A phenylalanine on an exposed strand sits at the heart of this site, between a ridge of arginines and a hydrophobic groove. The target is a DUF2461 domain-containing protein from Cytophagales, possibly a single domain of it.

Target sequence: MALFLLHKNDRSQTDPEPYKRRFGSGLVPGGRHAERAGYYLALSPDGQSWLRAGRFTPTPAELAAIRQEIHYSSDEFHRRIEDPELLRHFPNALDMSAPQLTRPPRGYAADDPELPWLKLKSFGVGRLFSDEEALGPDFIDRVVAGIAAARPWVEFLNTALHAE

Starting minibinder, 78 residues: MKLKRLALALIEVMLKFGGESWPLYVRVENNDKVKGAELEWDEDLKEKLEEAREKVEEAESEEEVVEAMEELFEEEEE

A model of the two together, with the target as the first chain:
Amino acid sequence: MALFLLHKNDRSQTDPEPYKRRFGSGLVPGGRHAERAGYYLALSPDGQSWLRAGRFTPTPAELAAIRQEIHYSSDEFHRRIEDPELLRHFPNALDMSAPQLTRPPRGYAADDPELPWLKLKSFGVGRLFSDEEALGPDFIDRVVAGIAAARPWVEFLNTALHAE
Amino acid sequence: MKLKRLALALIEVMLKFGGESWPLYVRVENNDKVKGAELEWDEDLKEKLEEAREKVEEAESEEEVVEAMEELFEEEEE
């Protein structure tokens, strides 16, 4: 068992409360420092619980790899991200409202059919849980099912990232 | 209390994902103090999770819930 202390400031700006308690878990092929997509659960009161899956802060090299996969494997990309089972658990799919490029990435045409997705800077799906949901009797089963539903998407990303 | 029930839910999720070939990352945030570890799944970790569950169920305050969860990061005695 490897034990370490983490510094508080992990550049999270989504935490509005200075006094809060949160329990989290993650599953990433190759471990938390691998350059791979994974699954993340955080549980905290006051509607601050969530499940996320994908690659949320990719480096420029990772963005380039993911964009190549989307462009050259577009049928597979759409099958994975438009899967009805994924959308049942993550109805917003990829967050198209998050900050993104205003112009096509280098090497891609303005009329590329995949351009809306090529402009993204983050490739994760996520959902929030209310306290009622997180404390409900089916919560654990919903989390397990959500992770299973997201696995094909995580695997698509990890193919792009050359993950094992 | 809500924190207790959320801690118990996380433990149950972790127990259900035991046996995946990937390390299990665990994190406990207590205000400005953060502890975390990557834990290899084995019978020792399973037992620690089961002990944590029992201690969280017995906790009478949020502080006791956090302490019980932080024991996941303690070294084994003998």

The binder lays its first helix in the groove, pairs its first strand with the target's strand, and rests its third helix against that phenylalanine, target F23. Every structure and binding verdict here is computed, not measured. Each candidate adds mutations to the baseline, the best binder so far. They arrive together, so explanations are inferences.

## Candidate 1

Problem: Binder A7 touches target F23, E38 meets target G31 and R32, and L39 touches target M1. What do A7→I, E38→D and L39→K do?

Solution: The candidate ranks far lower. I7 still touches F23 and D38 forms a salt bridge with R32, but K39 nearly loses M1. The binder shifts, breaking a backbone hydrogen bond to target S25. Isoleucine may be too bulky beside F23.

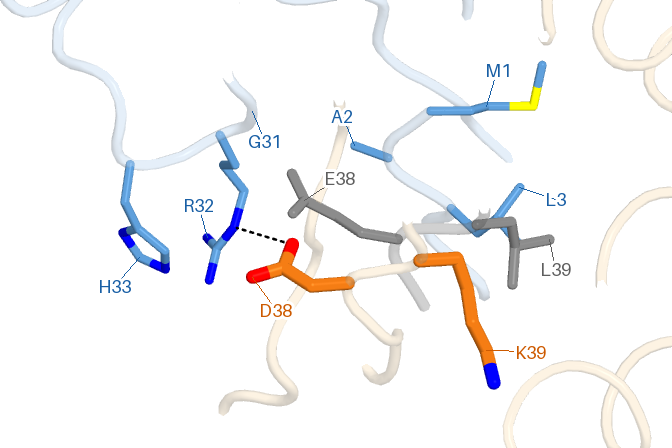
E38→D and L39→K near target M1, G31 and R32, with old side chains gray, new ones orange and target residues blue. The close-ups each come from a single predicted structure, whose polar contacts are dashed; the text goes by what most predictions agree on, which may be fewer bonds.

## Candidate 2

Problem: Binder L3 nestles against target R21, F23 and P45, while E63 and E74 only graze the target. How do L3→I, E63→W and E74→D fare?

Solution: Predicted binding is essentially unchanged, and the baseline stays. I3 keeps leucine's partners, as suits a hydrophobic residue of equal size. W63 and D74 contribute little contact.

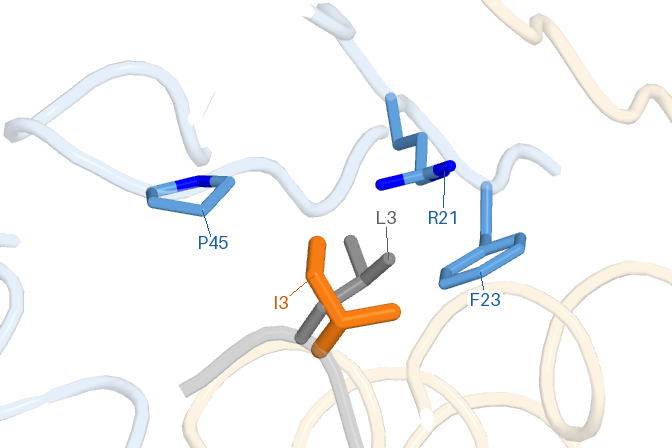
L3→I beside target R21, F23 and P45.

## Candidate 3

Problem: Binder P23 touches target G31, E63 brushes target R21, and F73 covers target L3. What follows from P23→E, E63→R and F73→E?

Solution: The modelled interface deteriorates sharply. E23 gains a salt bridge with target R32, but R63 and E73 find no lasting partner, and the shifted binder loses backbone bonds to target G24 and S25. The new charge pair apparently cannot repay lost strand pairing and hydrophobic cover.

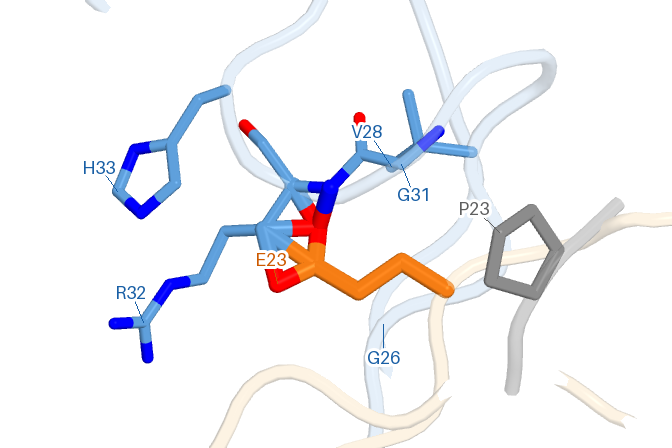
P23→E near target V28, G31 and R32.

## Candidate 4

Problem: Binder L3 reaches target R21, F23 and P45, L24 touches target L27, and L39 touches target M1. What happens with L3→V, L24→E and L39→E?

Solution: A large predicted loss follows. The shorter V3 misses P45, both glutamates lose touch with the target, and the binder moves. Carboxylates are probably poor replacements for leucines facing nonpolar side chains.

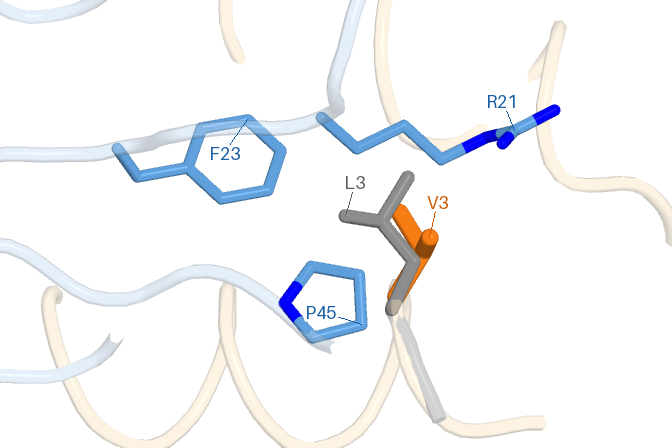
L3→V with target R21, F23 and P45.

## Candidate 5

Problem: Binder K2 forms a salt bridge with target D131, E29 pairs with target K8 and R22, and V65 touches target F23. Where do K2→E, E29→D and V65→N lead?

Solution: They are expected to reduce affinity greatly. The binder repositions and all those contacts vanish, including position 29's backbone bond to R22. Bringing a negative charge toward D131 plausibly contributes.

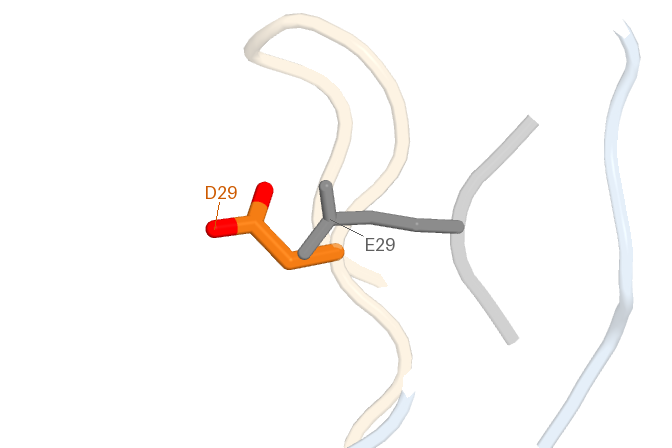
E29→D, with the old binder laid onto the new pose and no target residue close enough to draw.

## Candidate 6

Problem: Binder K2 meets target D131 and L135, K35 touches target L5, and D44 has no steady partner. What comes of K2→Y, K35→I and D44→N?

Solution: This candidate ranks lower. Y2 spreads across target F23, L43, S44, P45 and L135 but gives up the salt bridge, and I35 leaves L5. The ring may displace the helix, since binder L3 loses P45.

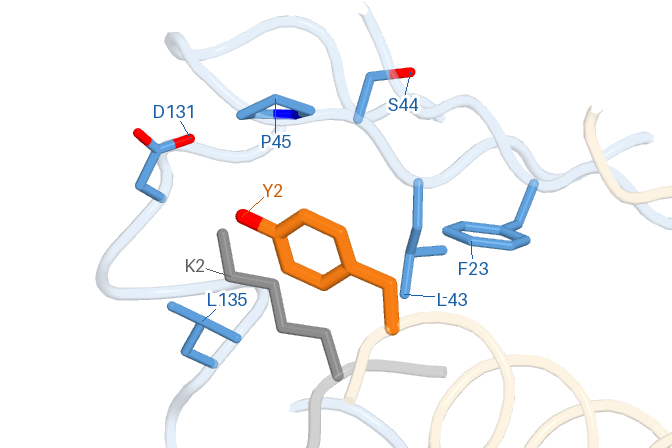
K2→Y among target F23, P45, D131 and L135, with the old binder laid onto the new pose.

## Candidate 7

Problem: Binder A7, L24 and A37 touch target F23, L27 and L3, respectively. How does the interface respond to A7→Q, L24→I and A37→L?

Solution: The set is predicted to diminish binding severely. In a shifted arrangement, Q7 bonds to the backbone of target L43, I24 moves to target V28 and P29, and L37 makes only glancing contact. As in candidate 1, enlarging position 7 may crowd F23.

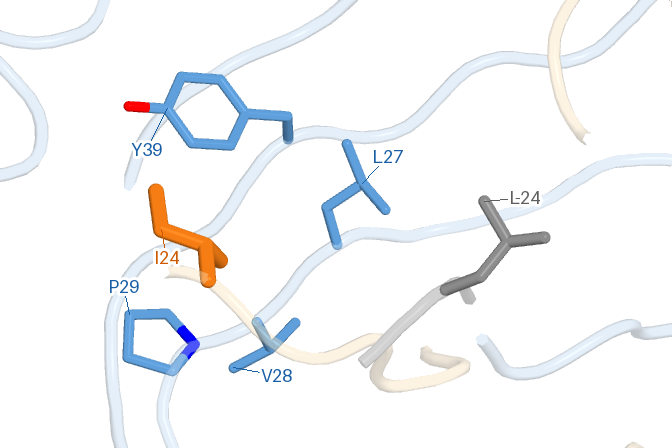
L24→I near target L27, V28 and P29, with the old binder laid onto the new pose.

## Candidate 8

Problem: Binder L10 lies on target F23, G24, S25, L41 and L43. E20 forms a salt bridge with target R151, and W22 covers target L27, V28, P29 and Y39. What do L10→F, E20→S and W22→K bring?

Solution: They bring a predicted gain and become the baseline. F10 keeps most of leucine's partners, and its flat ring may suit the surface over G24. S20 and K22 give up the old contacts, but binder S21 now touches L27 and bonds to the V28 backbone. Either a better-filled groove or the resettled loop could be responsible.

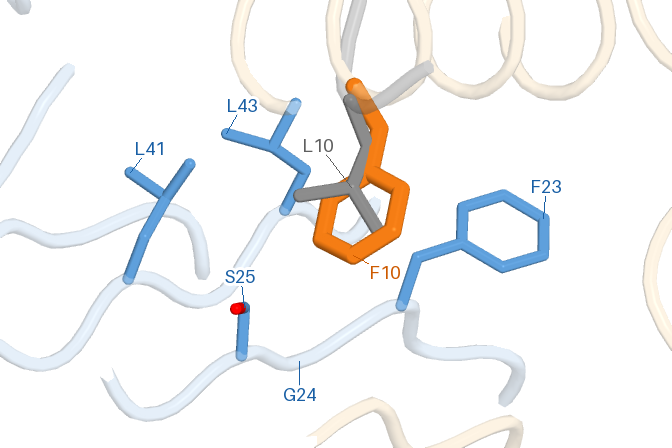
L10→F among target F23, G24, S25, L41 and L43.

## Candidate 9

Problem: Binder L3 sits against target R21, F23 and P45, R5 bonds to the backbone of target L135, and G18 has no regular contact. What is the effect of L3→Y, R5→Q and G18→H?

Solution: The modelled interface deteriorates badly. Y3 misses P45, Q5 scarcely reaches L135, and H18 finds no partner, while binder S21 loses its hold. Since isoleucine kept P45 and valine did not, position 3 seems sensitive to size in both directions.

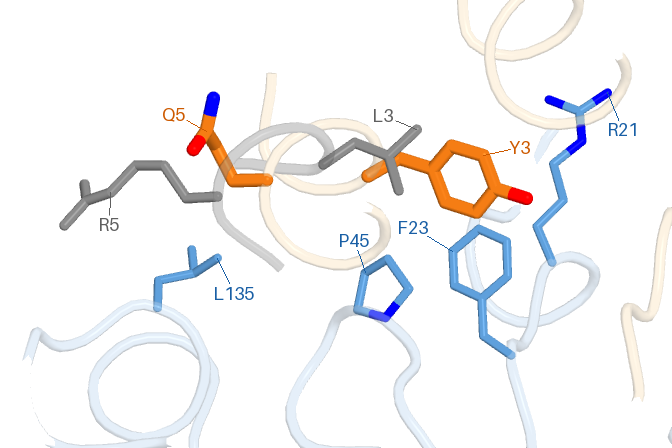
L3→Y and R5→Q with target R21, F23, P45 and L135.

## Candidate 10

Problem: Binder A9 skims target L43, F139 and I140, E29 pairs with the target R22 backbone, and E38 meets target G31 and R32. How do A9→R, E29→H and E38→L compare?

Solution: The ranking holds about level, so the baseline is kept. R9 bonds to the backbone of target A134, L135 and G136, but binder R5 loses its own bond there. H29 preserves the strand pairing, and L38 keeps only G31. Gains and losses may cancel.

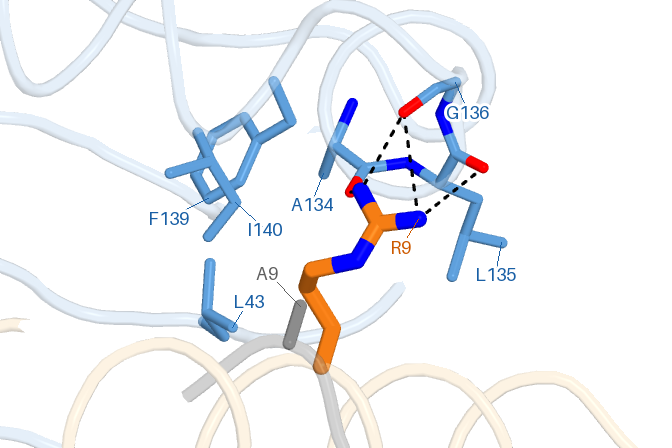
A9→R beside target A134, L135, G136 and F139.

## Candidate 11

Problem: Binder L24 touches target L27, E38 meets target G31 and R32, and L72 brushes target M1. What results from L24→F, E38→Q and L72→E?

Solution: Affinity is expected to fall. F24 still touches L27, Q38 keeps the bond to the R32 backbone, and E72 loses contact. Binder R27 now approaches R32, suggesting repulsion, and binder S21 loses its bond to target V28. Lost charge at 38 is unlikely to explain everything, since candidate 10 tolerated leucine there.

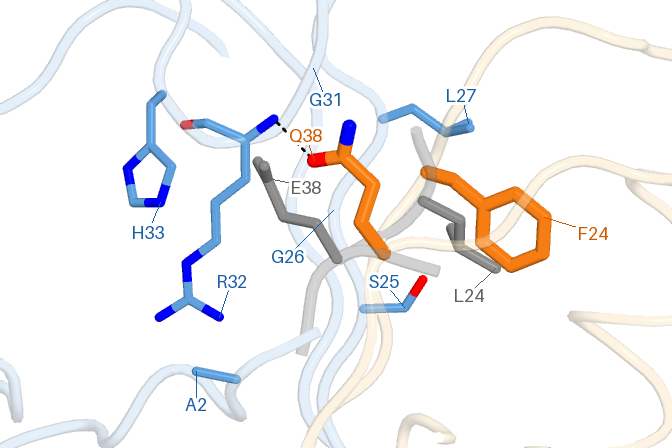
E38→Q and L24→F near target L27, G31 and R32.

## Candidate 12

Problem: Binder K16 touches target V144, G18 has no fixed partner, and E29 pairs with target R22. What do K16→L, G18→A and E29→L change?

Solution: The result ranks much lower. L16 and L29 only skim the target, A18 adds no contact, and the binder slides. The backbone bond to R22 disappears, as with aspartate at 29, so disrupted strand pairing is a likely contributor.

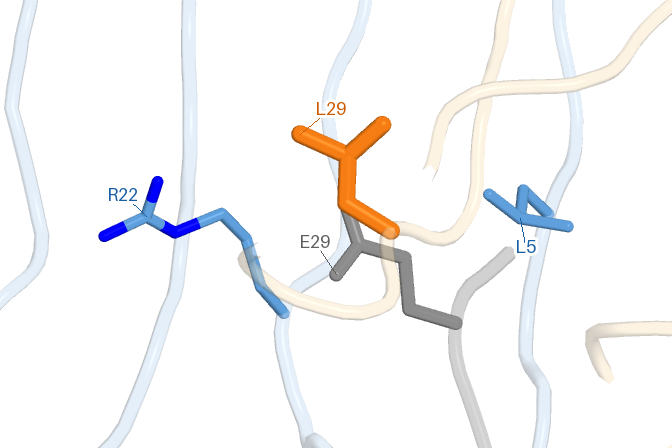
E29→L near target L5 and R22.

## Candidate 13

Problem: Binder L6 fits against target S44, P45 and L135, E38 meets target G31 and R32, and V66 touches target R21. How do L6→Y, E38→N and V66→E perform?

Solution: The predicted loss is large. Y6 bonds to target D131, E66 forms a salt bridge with R21, and N38 merely touches R32. Tyrosine may overfill its pocket, because the binder shifts and its L3 and R5 lose their holds on P45 and the L135 backbone.

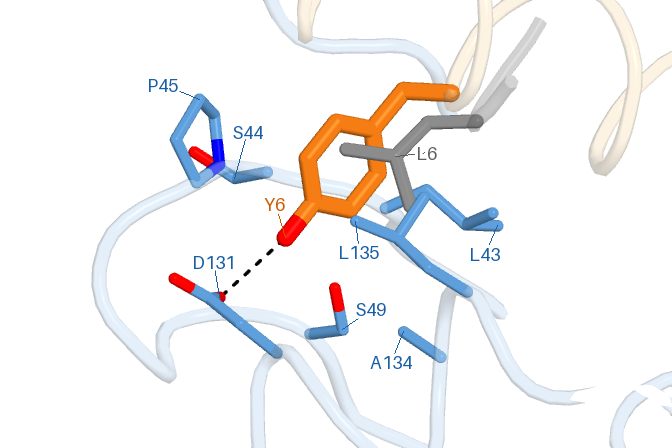
L6→Y among target S44, P45, D131 and L135.

## Candidate 14

Problem: Binder K2 pairs with target D131, V28 touches target F23, and E29 bonds to the target R22 backbone. What happens after K2→R, V28→W and E29→W?

Solution: Binding is predicted to diminish steeply. R2 retains the salt bridge and both tryptophans touch the target, but the binder moves and position 29 loses its backbone bond. Adjacent large rings may prevent the strands from closing together.

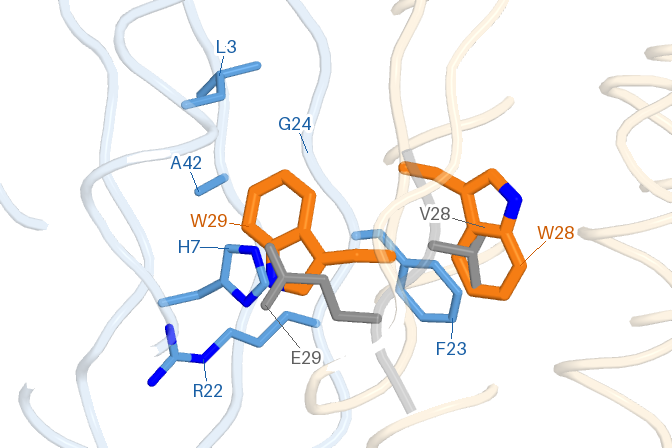
E29→W and V28→W near target R22, F23 and G24.

## Candidate 15

Problem: Binder V13 touches target L41 and I140. Y25 bonds through the backbone to target S25 and G26 and leans on target R32, while E62 forms a salt bridge with target R21. Where do V13→I, Y25→H and E62→D leave the design?

Solution: It ranks higher and becomes the baseline. I13 also reaches target V143, H25 preserves tyrosine's contacts, and D62 nearly lets go of R21. Binder F17 regains target L27, and E29 regains its salt bridge with target R22. Isoleucine's extra carbon may fill the groove better, though no candidate tests it alone.

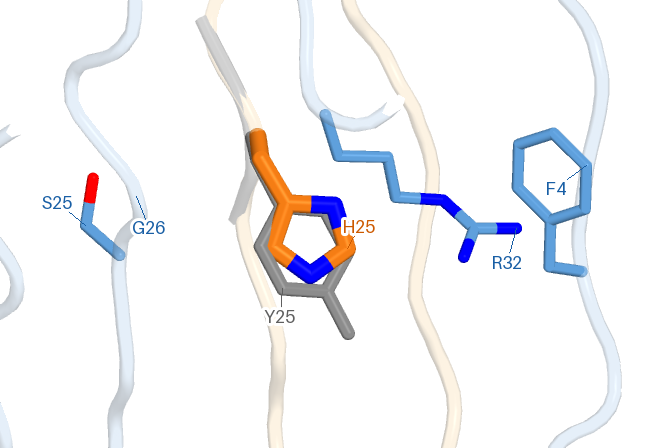
Y25→H with target F4, S25, G26 and R32.

## Candidate 16

Problem: Binder L6 contacts target S44, P45, A134 and L135, V28 touches target F23, and D32 touches target Y19. What is the outcome of L6→Q, V28→A and D32→A?

Solution: Expected affinity drops markedly. As the binder shifts, Q6 bonds to the S44 backbone but abandons A134 and L135, A28 leaves F23, and A32 loses contact. A hydrogen bond seems a poor trade for this hydrophobic packing.

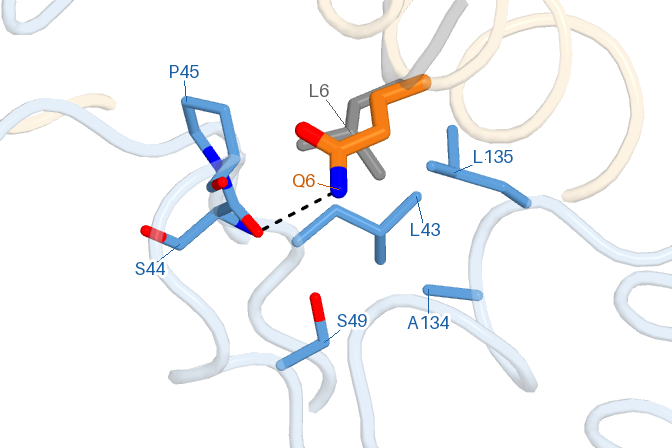
L6→Q among target S44, P45, A134 and L135.

## Candidate 17

Problem: Binder I13 touches target L41, I140 and V143, F17 touches target L27, V144 and I147, and V66 touches target R21. What do I13→M, F17→W and V66→D produce?

Solution: The modelled interface deteriorates greatly. M13 adds target F139 and D66 forms a salt bridge with R21, but W17 loses V144. The longer and bulkier side chains may lever the helix aside, as its first turns lose contacts with target A134 and L135.

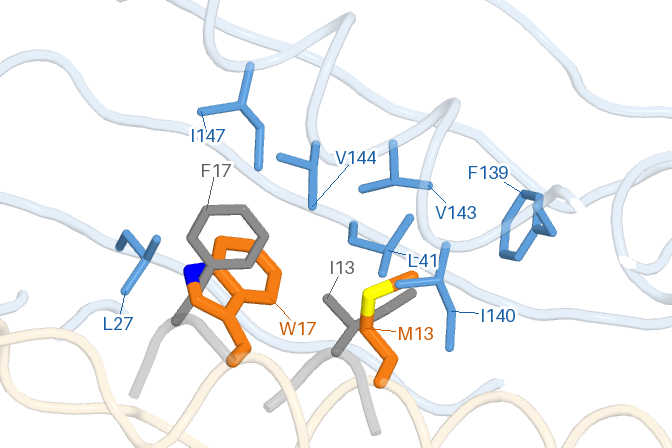
I13→M and F17→W among target L27, L41, V143, V144 and I147.

## What the target wants

The best design is candidate 15, which ranks above the start and has a confidently predicted interface. It carries L10→F, E20→S and W22→K together with V13→I, Y25→H and E62→D.

Final sequence: MKLKRLALAFIEIMLKFGGSSKPLHVRVENNDKVKGAELEWDEDLKEKLEEAREKVEEAESDEEVVEAMEELFEEEEE

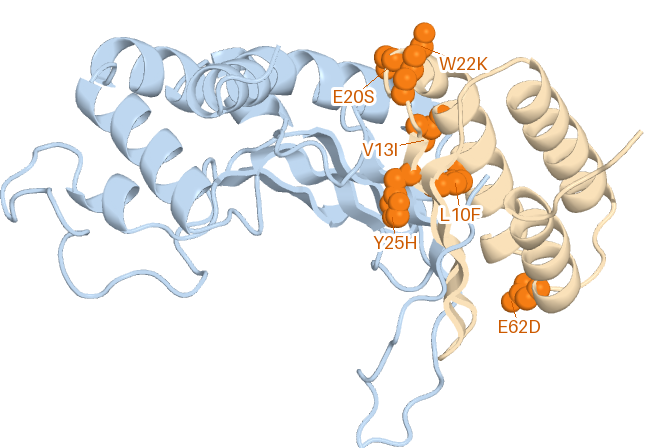
The whole final complex, with the target pale blue, the binder pale orange and side chains that differ from the start as orange spheres.

The predictions favor a closely fitted hydrophobic face on the binder's first helix. That means leucine or isoleucine at 3 to reach target P45, leucine at 6, a small alanine at 7 beside target F23, and phenylalanine, isoleucine and phenylalanine at 10, 13 and 17 along the groove. At the rim, they favor lysine at 2 facing target D131 and arginine at 5 reaching the target L135 backbone.

They also favor unbroken backbone pairing of binder positions 25, 27 and 29 with target G26, G24 and R22. Histidine or tyrosine fits at 25, valine at 28, and glutamate or histidine at 29. Nonpolar binder residues at 24, 39 and 73 are best kept near the target's exposed leucines and methionine.

Avoid overfilling snug positions, replacing hydrophobic contacts with charges, or adding bonds at the cost of the binder's seating. Every candidate that shifted on the target ranks lower, even with new salt bridges.